# Editing an antibody Fv against the BamA POTRA domain

The target is a POTRA domain of outer membrane protein assembly factor BamA from Neisseria meningitidis serogroup B.

Target sequence: FRWGKVSIEGDTNEVPKAELEKLLTMKPGKWYERQQMTAVLGEIQNRMGSAGYAYSEISVQPLPNAETKTVDFVLHIEPG

Starting Fv, with heavy (HC) and light (LC) chains each numbered sequentially: VH: QVQLVQSGAEVKKPGASVKVSCKASGYSLTKHTMHWVRQAPGQGLEWIGKISRGNDFTHFNQKFEDRATLTVDRSTSTVYMELSSLRSEDTAVYYCAKLGGGHDDYWGQGTTVTVSS VL: DIQMTQSPSSLSASVGDRVTITCRTSGNIYGYLAWYQQKPGKAPKLLIYNANNLADAVPSRFSGSGSGTDYTLTISSLQPEDFATYYCQHGLYSPRTFGGGTKVEIK

Computed backbone of the complex, before any changes:
């Protein structure tokens, strides 16, 4: 399947969501790759870690769209 | 200190539901996350799901999405895990847990659920 | 989801032995791996977080290493209380997954 929209939800405390959104390198319409998702999740965990959250709670929720044959993802982030 | 105290053992028949409680002290369920993990006899650990920020967010292992429910009662600081349409393979010890990404975690004592005809 | 493959599934060892357990992941988890110890009838206990950090009150004979998709738990000198089952778990994101476990038995 291809990437849909990737969005960030949750309370990221003093780390602005806009800063985390810049780490979302996946482009809508390109083929999904697990390695790209895990790299982005690694970068988010690293950014949260630099703010003092050694381990954040991240949930990856896929939202398939059969009409466009894409999958949106919601990343729910909570500092640990 | 965080303490997680779970409800007692349950014996159920196939097709029934079970509701396991986990009372948290020293830990805010309205701000944080509680995980649920099970272990069938002689088997490994299996992540069931989590509930975050009270009842604001739940996420389940796909295997359990249509049978599992997590809720928080804020007044008693208690998380409830309900599993419906029970099968014999649901026989397991069920744990609630604060899974830390840091230097500690906390686990409830476990609740044995036995599903037999 | 990330699959976790632990090896060996069991091993026999003597007090004083060096024990090594491996965990391989189906994708890069960037060091967000934990190791747990579990004794019969007890809840799991955290030993190692983020691949190589000791959890509170864990003896220094335990150590973790690895990166990417390959991770290792080492017990430098096995003690009588270390006979248990050990699990790896990835913590990069939810859904979380555990390895199948490694049972360490007395020889």
């Amino acid at each position: 399947f291809r990437w849909g929209k990737v969005s960030i939800e949750g309370d990221t405390n003093e780390v602005p969501k806009a800063e985390l959104e810049k780490l979302l390198t996946m482009k809508p319409g390109k083929w999904y790759e697990r390695q790209q998702m895990t790299a982005v999740l690694g970068e988010i965990q690293n950014r949260m870690g630099s703010a003092g959250y050694a381990y954040s709670e991240i949930s990856v929720q896929p939202l398939p769209n059969a009409e466009t044959k894409t999958v949106d993802f919601v990343l729910h982030i909570e500092p640990g | 200190q965080v303490q997680l105290v779970q409800s007692g053992a349950e014996v159920k028949k196939p097709g029934a539901s079970v509701k396991v409680s986990c009372k948290a002290s020293g830990y805010s369920l309205t701000k944080h996350t509680m995980h649920w993990v099970r272990q069938a006899p002689g088997q490994g650990l299996e992540w069931i799901g989590k509930i975050s920020r009270g009842n604001d967010f739940t996420h389940f292992n796909q295997k359990f999405e249509d049978r599992a429910t997590l809720t928080v009662d804020r007044s008693t600081s208690t998380v409830y895990m309900e599993l419906s349409s029970l099968r014999s393979e649901d026989t397991a010890v069920y744990y609630c847990a604060k899974l830390g990404g840091g230097h500690d975690d906390y686990w409830g004592q476990g609740t044995t659920v036995t599903v037999s005809s | 989801d990330i699959q976790m493959t632990q090896s060996p599934s069991s091993l026999s060892a003597s007090v004083g032995d060096r024990v090594t357990i491996t965990c391989r992941t189906s994708g890069n988890i960037y060091g967000y791996l934990a190791w747990y110890q579990q004794k019969p009838g007890k809840a799991p206990k955290l030993l190692i977080y983020n691949a190589n950090n000791l959890a509170d009150a864990v003896p220094s004979r335990f150590s973790g290493s690895g990166s990417g998709t390959d991770y290792t738990l080492t017990i430098s000198s096995l003690q009588p209380e270390d006979f248990a089952t050990y699990y790896c778990q990835h913590g990069l994101y939810s859904p979380r997954t555990f390895g199948g476990g490694t049972k360490v038995e007395i020889k």

All structures and binding effects here are computed predictions and should not be taken as experimental measurements.

Candidate 1. LC p.Tyr32Pro + LC p.Leu92Lys is compared with the starting design, and its predicted binding is worse. In CDR-L1, LC Tyr32 rests against target Gln45 and Tyr55, whereas proline makes no lasting contact. In CDR-L3, lysine keeps the backbone hydrogen bond from LC Leu92 to target Gln45 and adds bonds to the backbone of target Ala54 and Ile58, but gives up packing on target Thr38 and Leu41. The new polar contacts apparently do not repay the lost packing. The starting design remains the current lead.

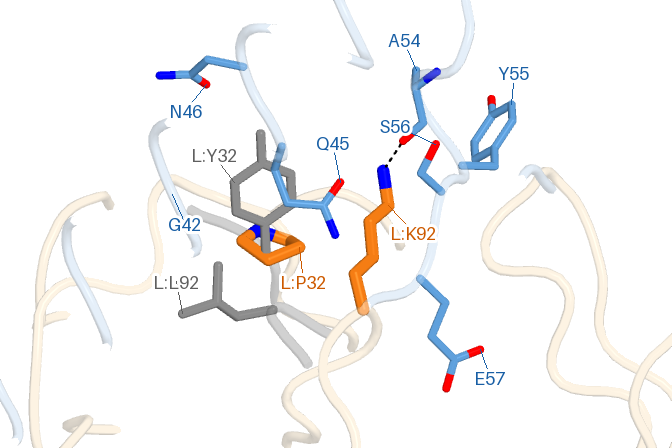
LC p.Tyr32Pro + LC p.Leu92Lys near target Gln45, Ala54 and Tyr55, with old side chains in gray, new ones in orange and target residues in blue. These views use one predicted model apiece and draw its polar contacts as dashes; the text counts only contacts that most of the models share.

Candidate 2. Once HC p.Phe57His + LC p.Arg96Gly is introduced, the Fv is predicted to become a weaker binder. HC Phe57 in CDR-H2 lies across target Ser59, Gln61 and His76. LC Arg96 in CDR-L3 forms a salt bridge with target Glu57 and both packs against and hydrogen-bonds to target Tyr55. Neither replacement holds a contact, and the Fv docks differently. Either loss could be responsible, and both edits are dropped.

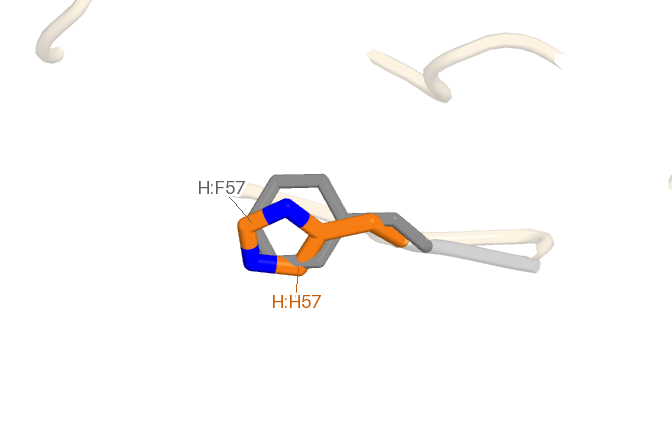
HC p.Phe57His, with the earlier binder superposed on the variant's pose and no target residue close enough to draw.

Candidate 3. HC p.Gly100Asp + LC p.Ser94Thr likely favors complex formation. LC Ser94 pairs its backbone with target Ile58 and Val60, along a strand, and touches target Ser59. Threonine keeps that pairing, hydrogen-bonds to target Ser59 and packs on target Glu57. Its branched side chain suits an extended backbone, which may help. HC position 100 in CDR-H3 only grazes target Tyr55 before and after. Elsewhere, HC Lys50 gains a salt bridge to target Glu78, while LC Asn50 loses its bond to target Ala54. The edits cannot be credited separately, and both enter the current lead.

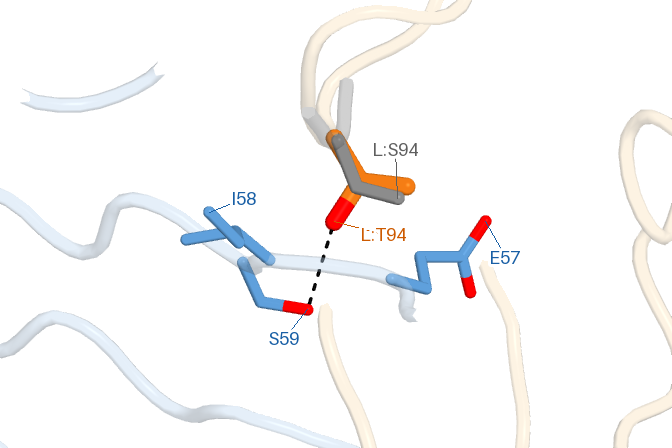
LC p.Ser94Thr beside target Glu57, Ile58 and Ser59.

Candidate 4. With LC p.Thr94Asp + LC p.Arg96His in place, the Fv is expected to bind the target much more loosely. No reliable complex emerges, so only the old contacts can guide interpretation. LC Thr94 packs on target Glu57, and LC Arg96 balances that residue's charge. Adding a carboxylate while substituting a mostly neutral histidine plausibly makes this acidic site repulsive. The pair is discarded.

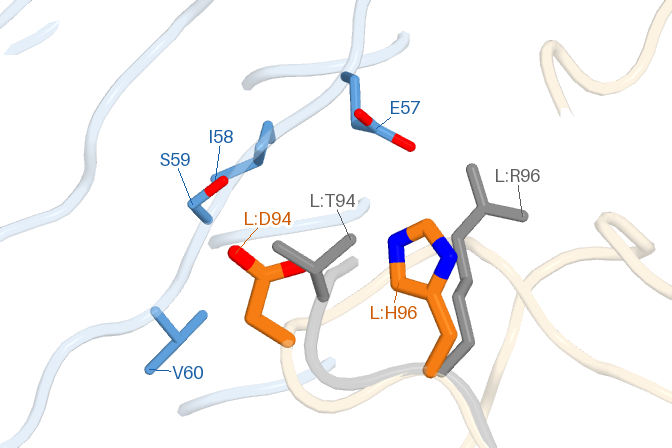
LC p.Thr94Asp + LC p.Arg96His superposed on the earlier pose, beside target Glu57 through Val60.

Candidate 5. The HC p.Phe57Tyr variant is predicted to leave the Fv far less able to bind. The edit adds only a hydroxyl to the ring that covers target Ser59, Gln61 and His76, yet the variant has no dependable placement on the target. The contacts do not explain so large an effect. The current lead is unchanged.

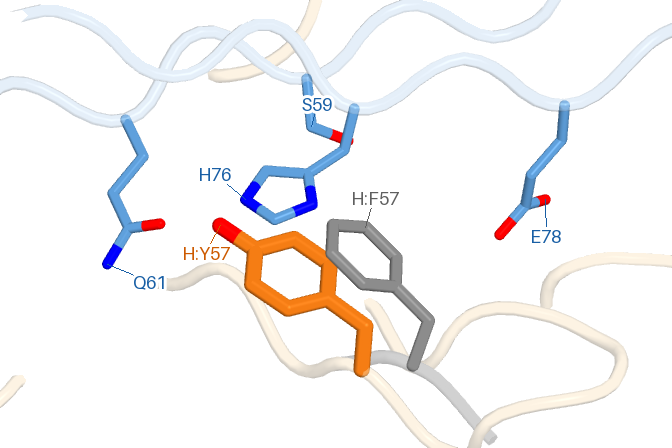
HC p.Phe57Tyr near target Ser59, Gln61, His76 and Glu78.

Candidate 6. HC p.Phe57Trp + LC p.Tyr93Arg is compared with the current lead, and its predicted binding is much worse. The binding mode becomes uncertain. LC Tyr93 in CDR-L3 ordinarily lies against target Leu41, Ile58 and Val60, a hydrophobic patch between helix and strand where a charged arginine would probably fit poorly. Tryptophan also enlarges the ring over target Ser59 and His76, so the cause may be shared. Neither edit is kept.

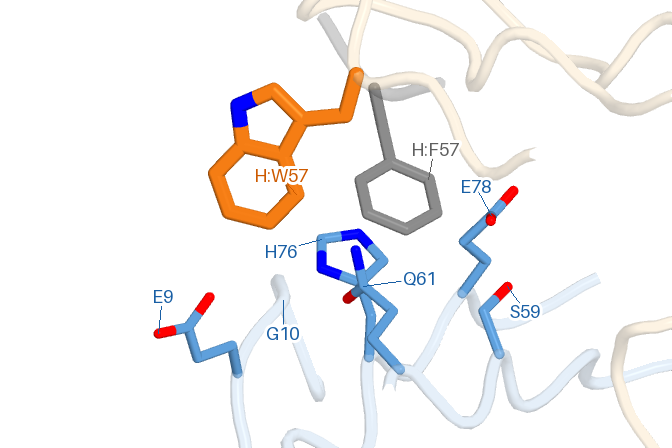
HC p.Phe57Trp superposed on the earlier pose, near target Ser59, Gln61, His76 and Glu78.

Candidate 7. Once LC p.Tyr30His + LC p.Leu92Ile is introduced, the modelled Fv becomes a far weaker binder. Both original residues lie on the target helix: LC Tyr30 against Thr38, Ala39 and Gly42, and LC Leu92 against Thr38 and Leu41. Histidine offers a smaller, more polar ring, and isoleucine branches closer to the backbone. Either could spoil a close fit, though no trustworthy structure is available to show it. The current lead stands.

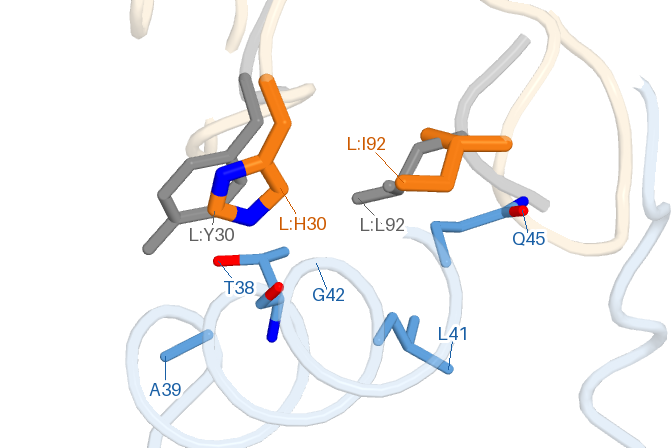
LC p.Tyr30His + LC p.Leu92Ile superposed on the earlier pose, beside target Thr38, Ala39, Leu41, Gly42 and Gln45.

Candidate 8. HC p.Gly101Met likely disfavors complex formation, and by a wide margin. HC Gly101 in CDR-H3 only brushes target Tyr55, so there is little direct contact to lose, but the methionine variant finds no convincing pose. A nonpolar side chain may be unsuited to this spot, although the contacts cannot establish why. The edit is dropped.

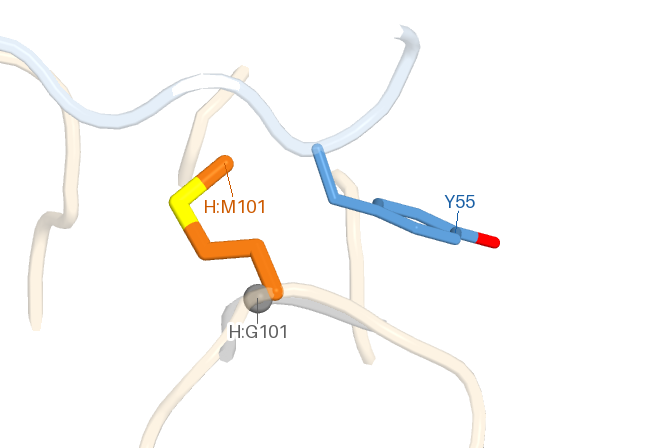
HC p.Gly101Met superposed on the earlier pose, near target Tyr55.

Candidate 9. With HC p.Gly102Leu + HC p.His103Ser in place, the Fv is expected to bind far more loosely. These CDR-H3 positions also make only glancing contact with target Tyr55, and the variant cannot be placed with confidence. Glycine allows backbone angles that leucine disfavors, so a change in loop shape is one possible explanation. Neither edit is carried forward.

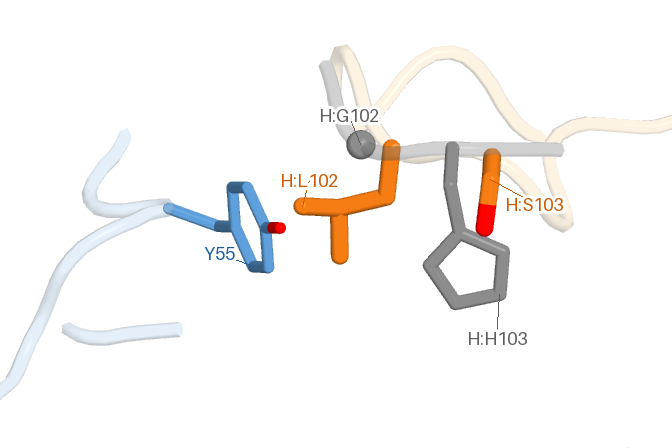
HC p.Gly102Leu + HC p.His103Ser superposed on the earlier pose, near target Tyr55.

Candidate 10. The HC p.Lys50Arg + LC p.Gly27Ile variant is predicted to leave the Fv less able to bind. HC Lys50 in CDR-H2 forms salt bridges to target Glu57 and Glu78 and hydrogen-bonds to target Ser59. Arginine retains the last two partners but loses target Glu57, despite carrying the same charge. Where LC Gly27 scarcely reaches target Arg34, isoleucine packs on target Arg34, Gln35 and Thr38. However, LC Ile2, LC Ser26 and LC Asn28 lose contacts with that helix, suggesting that the added bulk displaces its neighbors. The pair is set aside.

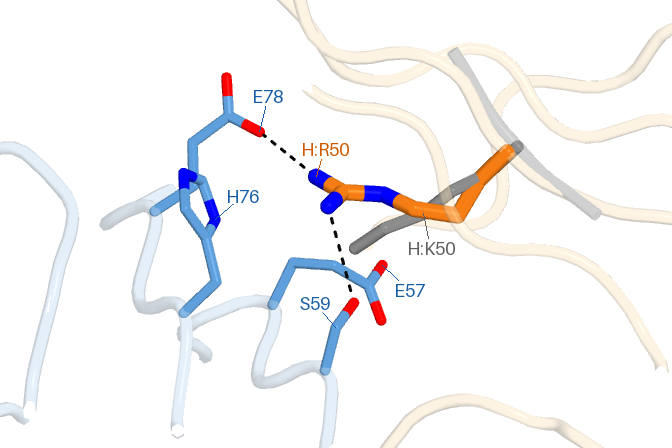
HC p.Lys50Arg among target Glu57, Ser59, His76 and Glu78.

Candidate 11. HC p.Phe57Leu + LC p.Tyr32Arg is compared with the current lead, and its predicted binding is far worse. At HC position 57, leucine still touches target His76 but no longer covers target Ser59 or Gln61. At LC position 32, arginine packs on target Gln45, as tyrosine does. Nearby, HC Lys50 loses its salt bridge to target Glu57 and HC His59 stops packing on target Gln61. This points toward a loosened CDR-H2, without clearing the LC edit. Both are discarded.

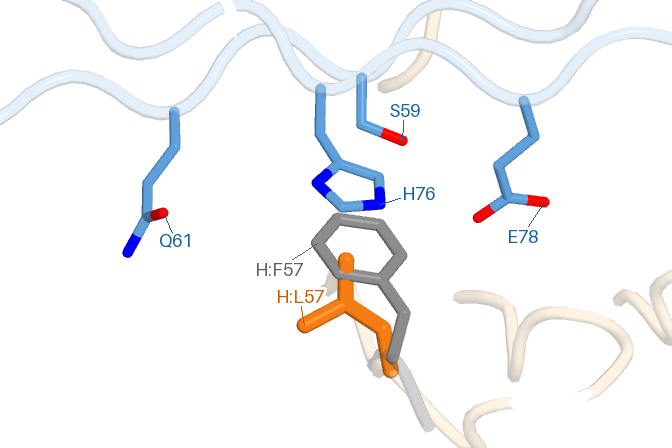
HC p.Phe57Leu near target Ser59, Gln61, His76 and Glu78.

Candidate 12. Once HC p.Phe57Tyr + HC p.Gly101Lys is introduced, the Fv is predicted to become a tighter binder. The tyrosine keeps the ring's packing on target Ser59 and His76, though not on target Gln61. The lysine turns a marginal contact with target Tyr55 into a hydrogen bond to the backbone of target Ser56, something a methionine side chain is poorly equipped to make. Because the tyrosine alone fares badly in candidate 5, the lysine appears to make the difference in this background. Whether it needs the tyrosine is untested. Both edits join the current lead.

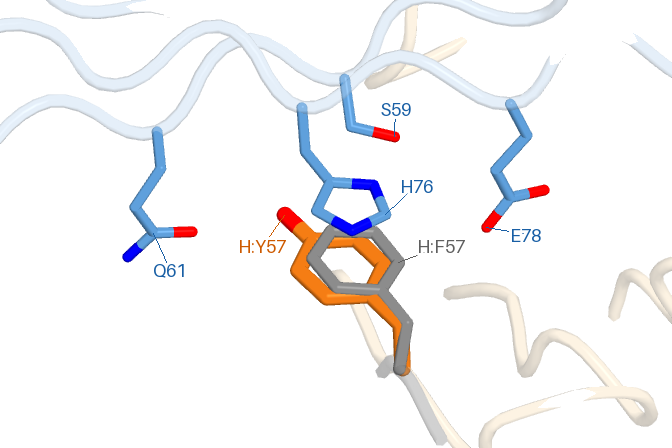
HC p.Phe57Tyr, one edit of the pair, near target Ser59, Gln61, His76 and Glu78.

Candidate 13. HC p.His32Phe likely leaves complex formation about the same. This CDR-H1 position has no persistent target contact with either ring, which fits the neutral outcome. Elsewhere, HC Arg53 gains a hydrogen bond to the backbone of target Pro79, while LC Ile2 loses its packing on target Arg34. The edit is not retained.

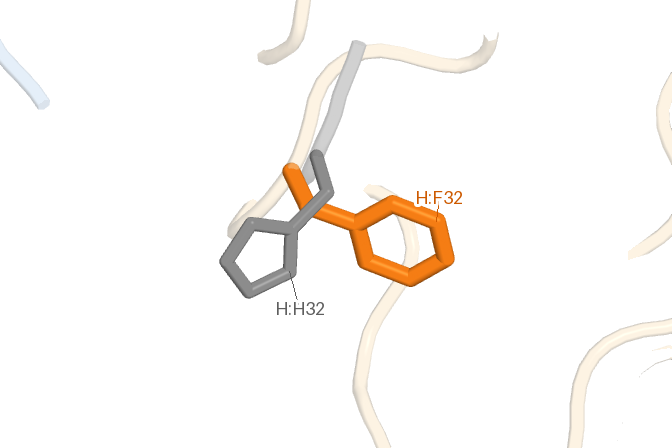
HC p.His32Phe, with no target residue close enough to draw.

Candidate 14. With HC p.Tyr57Lys + LC p.Tyr93Lys in place, the Fv is expected to bind much more loosely. No credible complex forms in the prediction. Flexible, charged chains replace the ring on target Ser59 and His76 and the ring on target Leu41, Ile58 and Val60. As in candidate 6, a positive charge probably suits the hydrophobic patch poorly, but both candidates also alter HC position 57. The current lead keeps its tyrosines.

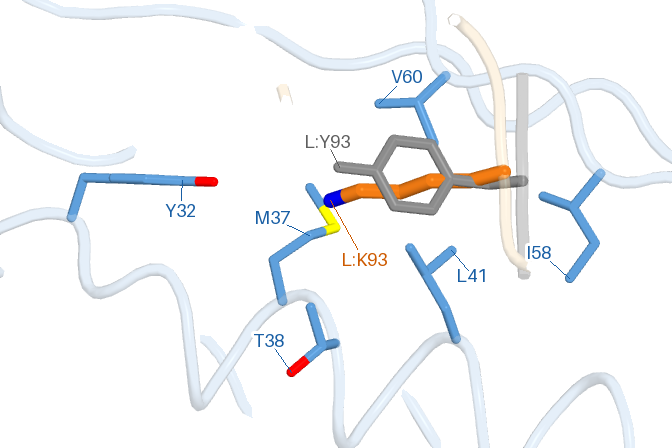
LC p.Tyr93Lys superposed on the earlier pose, near target Met37, Thr38, Leu41, Ile58 and Val60.

Candidate 15. The HC p.Ser52Gly + LC p.Tyr30Asp variant is predicted to leave the Fv far less able to bind. Glycine removes the light touch of HC Ser52 on target Glu78. Aspartate trades the packing of LC Tyr30 on target Thr38, Ala39 and Gly42 for a salt bridge to target Arg34. The Fv shifts, with HC Tyr57 and HC His59 both losing their packing on target Ser59. A new charge pair seems poor compensation when the rest of the interface slips, and neither edit is kept.

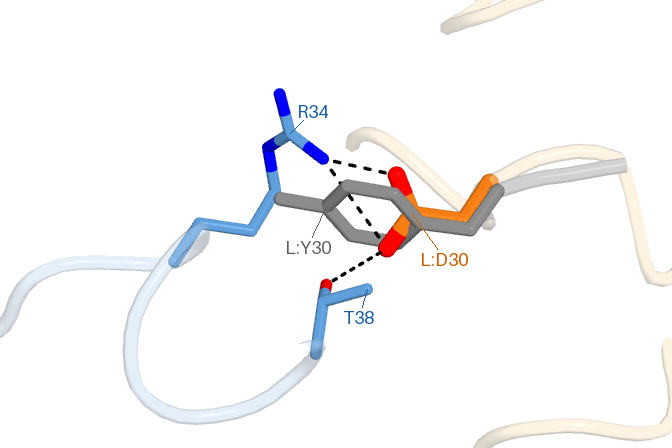
LC p.Tyr30Asp near target Arg34 and Thr38, with the earlier binder superposed on the variant's pose.

Candidate 16. LC p.Pro95Tyr is compared with the current lead, and its predicted binding is much worse. LC Pro95 hardly contacts target Val60, but it directly follows LC Thr94, whose backbone pairs with the target strand. The tyrosine variant yields no reliable pose. Proline may hold CDR-L3 in the shape that this pairing requires, or the large ring may simply lack room. The proline stays.

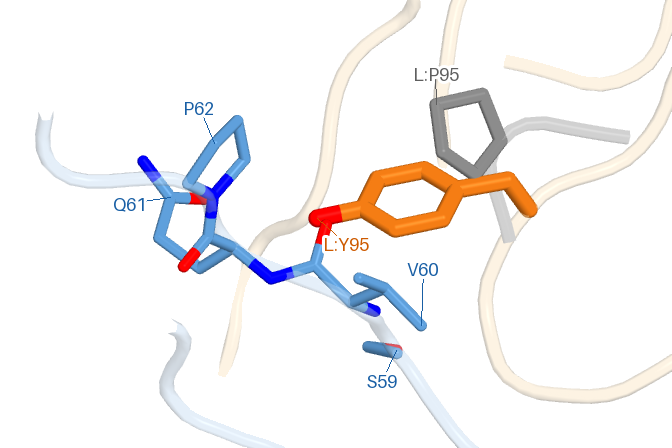
LC p.Pro95Tyr superposed on the earlier pose, near target Ser59 through Pro62.

Candidate 17. Once LC p.Gly91Thr is introduced, the modelled Fv becomes a tighter binder. Both glycine and threonine only skim target Gln45, so direct contact does not explain the gain. The new interactions are elsewhere: HC Arg53 forms a salt bridge with target Asp11, and LC Ser26 adds a hydrogen bond to target Arg34. Threonine may restrict CDR-L3 and help seat the whole Fv. The edit enters the current lead.

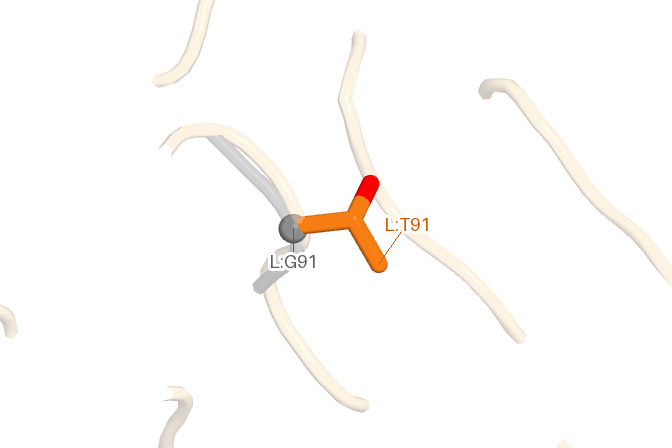
LC p.Gly91Thr, with no target residue close enough to draw.

Candidate 18. HC p.His59Lys + LC p.Tyr32Asn likely disfavors complex formation to a large degree. HC His59 in CDR-H2 packs on target Ser59 and Val60 and hydrogen-bonds to target Gln61 and the Val60 backbone. Lysine preserves only the backbone bond. The short asparagine barely reaches target Gln45, on which LC Tyr32 rests, and HC Lys101 also loses its bond to target Ser56. Removing rings on both chains probably loosens the fit, and the pair is dropped.

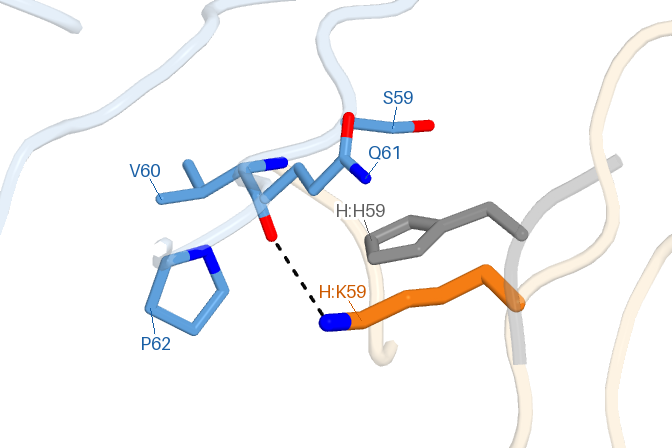
HC p.His59Lys beside target Ser59, Val60, Gln61 and Pro62.

The best design overall is candidate 17, which carries HC p.Phe57Tyr + HC p.Gly100Asp + HC p.Gly101Lys + LC p.Gly91Thr + LC p.Ser94Thr. It is predicted to bind far better than the starting Fv, with a confidently modelled interface.

Final sequence: VH: QVQLVQSGAEVKKPGASVKVSCKASGYSLTKHTMHWVRQAPGQGLEWIGKISRGNDYTHFNQKFEDRATLTVDRSTSTVYMELSSLRSEDTAVYYCAKLDKGHDDYWGQGTTVTVSS VL: DIQMTQSPSSLSASVGDRVTITCRTSGNIYGYLAWYQQKPGKAPKLLIYNANNLADAVPSRFSGSGSGTDYTLTISSLQPEDFATYYCQHTLYTPRTFGGGTKVEIK

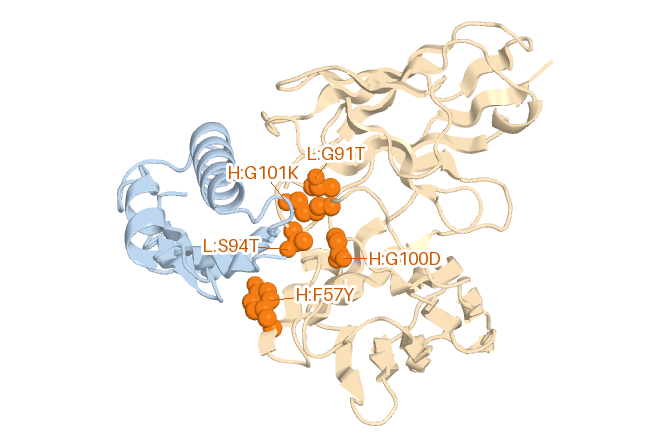
The whole final complex, with the target in pale blue, the binder in pale orange and side chains that differ from the start as orange spheres.

The predictions favor a binder that grips both the target's strand from Glu57 to Gln61 and the adjacent helix. Along the strand, they favor backbone pairing through LC Thr94, supported by LC Pro95, with the rings of HC His59 and HC Tyr57 lying alongside. That tyrosine is favored only in the company of HC Lys101, which donates a hydrogen bond to the target Ser56 backbone. The target's acidic residues call for positive partners: HC Lys50 for Glu57 and Glu78, LC Arg96 for Glu57, and HC Arg53 for Asp11. On the helix side, the preferred residues are aromatic or hydrophobic: LC Tyr30 and LC Leu92 around target Thr38, LC Tyr32 on target Gln45, and LC Tyr93 on target Leu41, Ile58 and Val60. Threonine is favored over glycine at LC position 91, apparently for indirect reasons.

The predictions argue against trading these packing residues for charged or smaller ones, placing negative charge beside target Glu57, replacing LC Pro95, or putting large nonpolar side chains at HC positions 101 and 102. Many of these cautions come from paired edits, so they apply more firmly to the combinations than to any single position.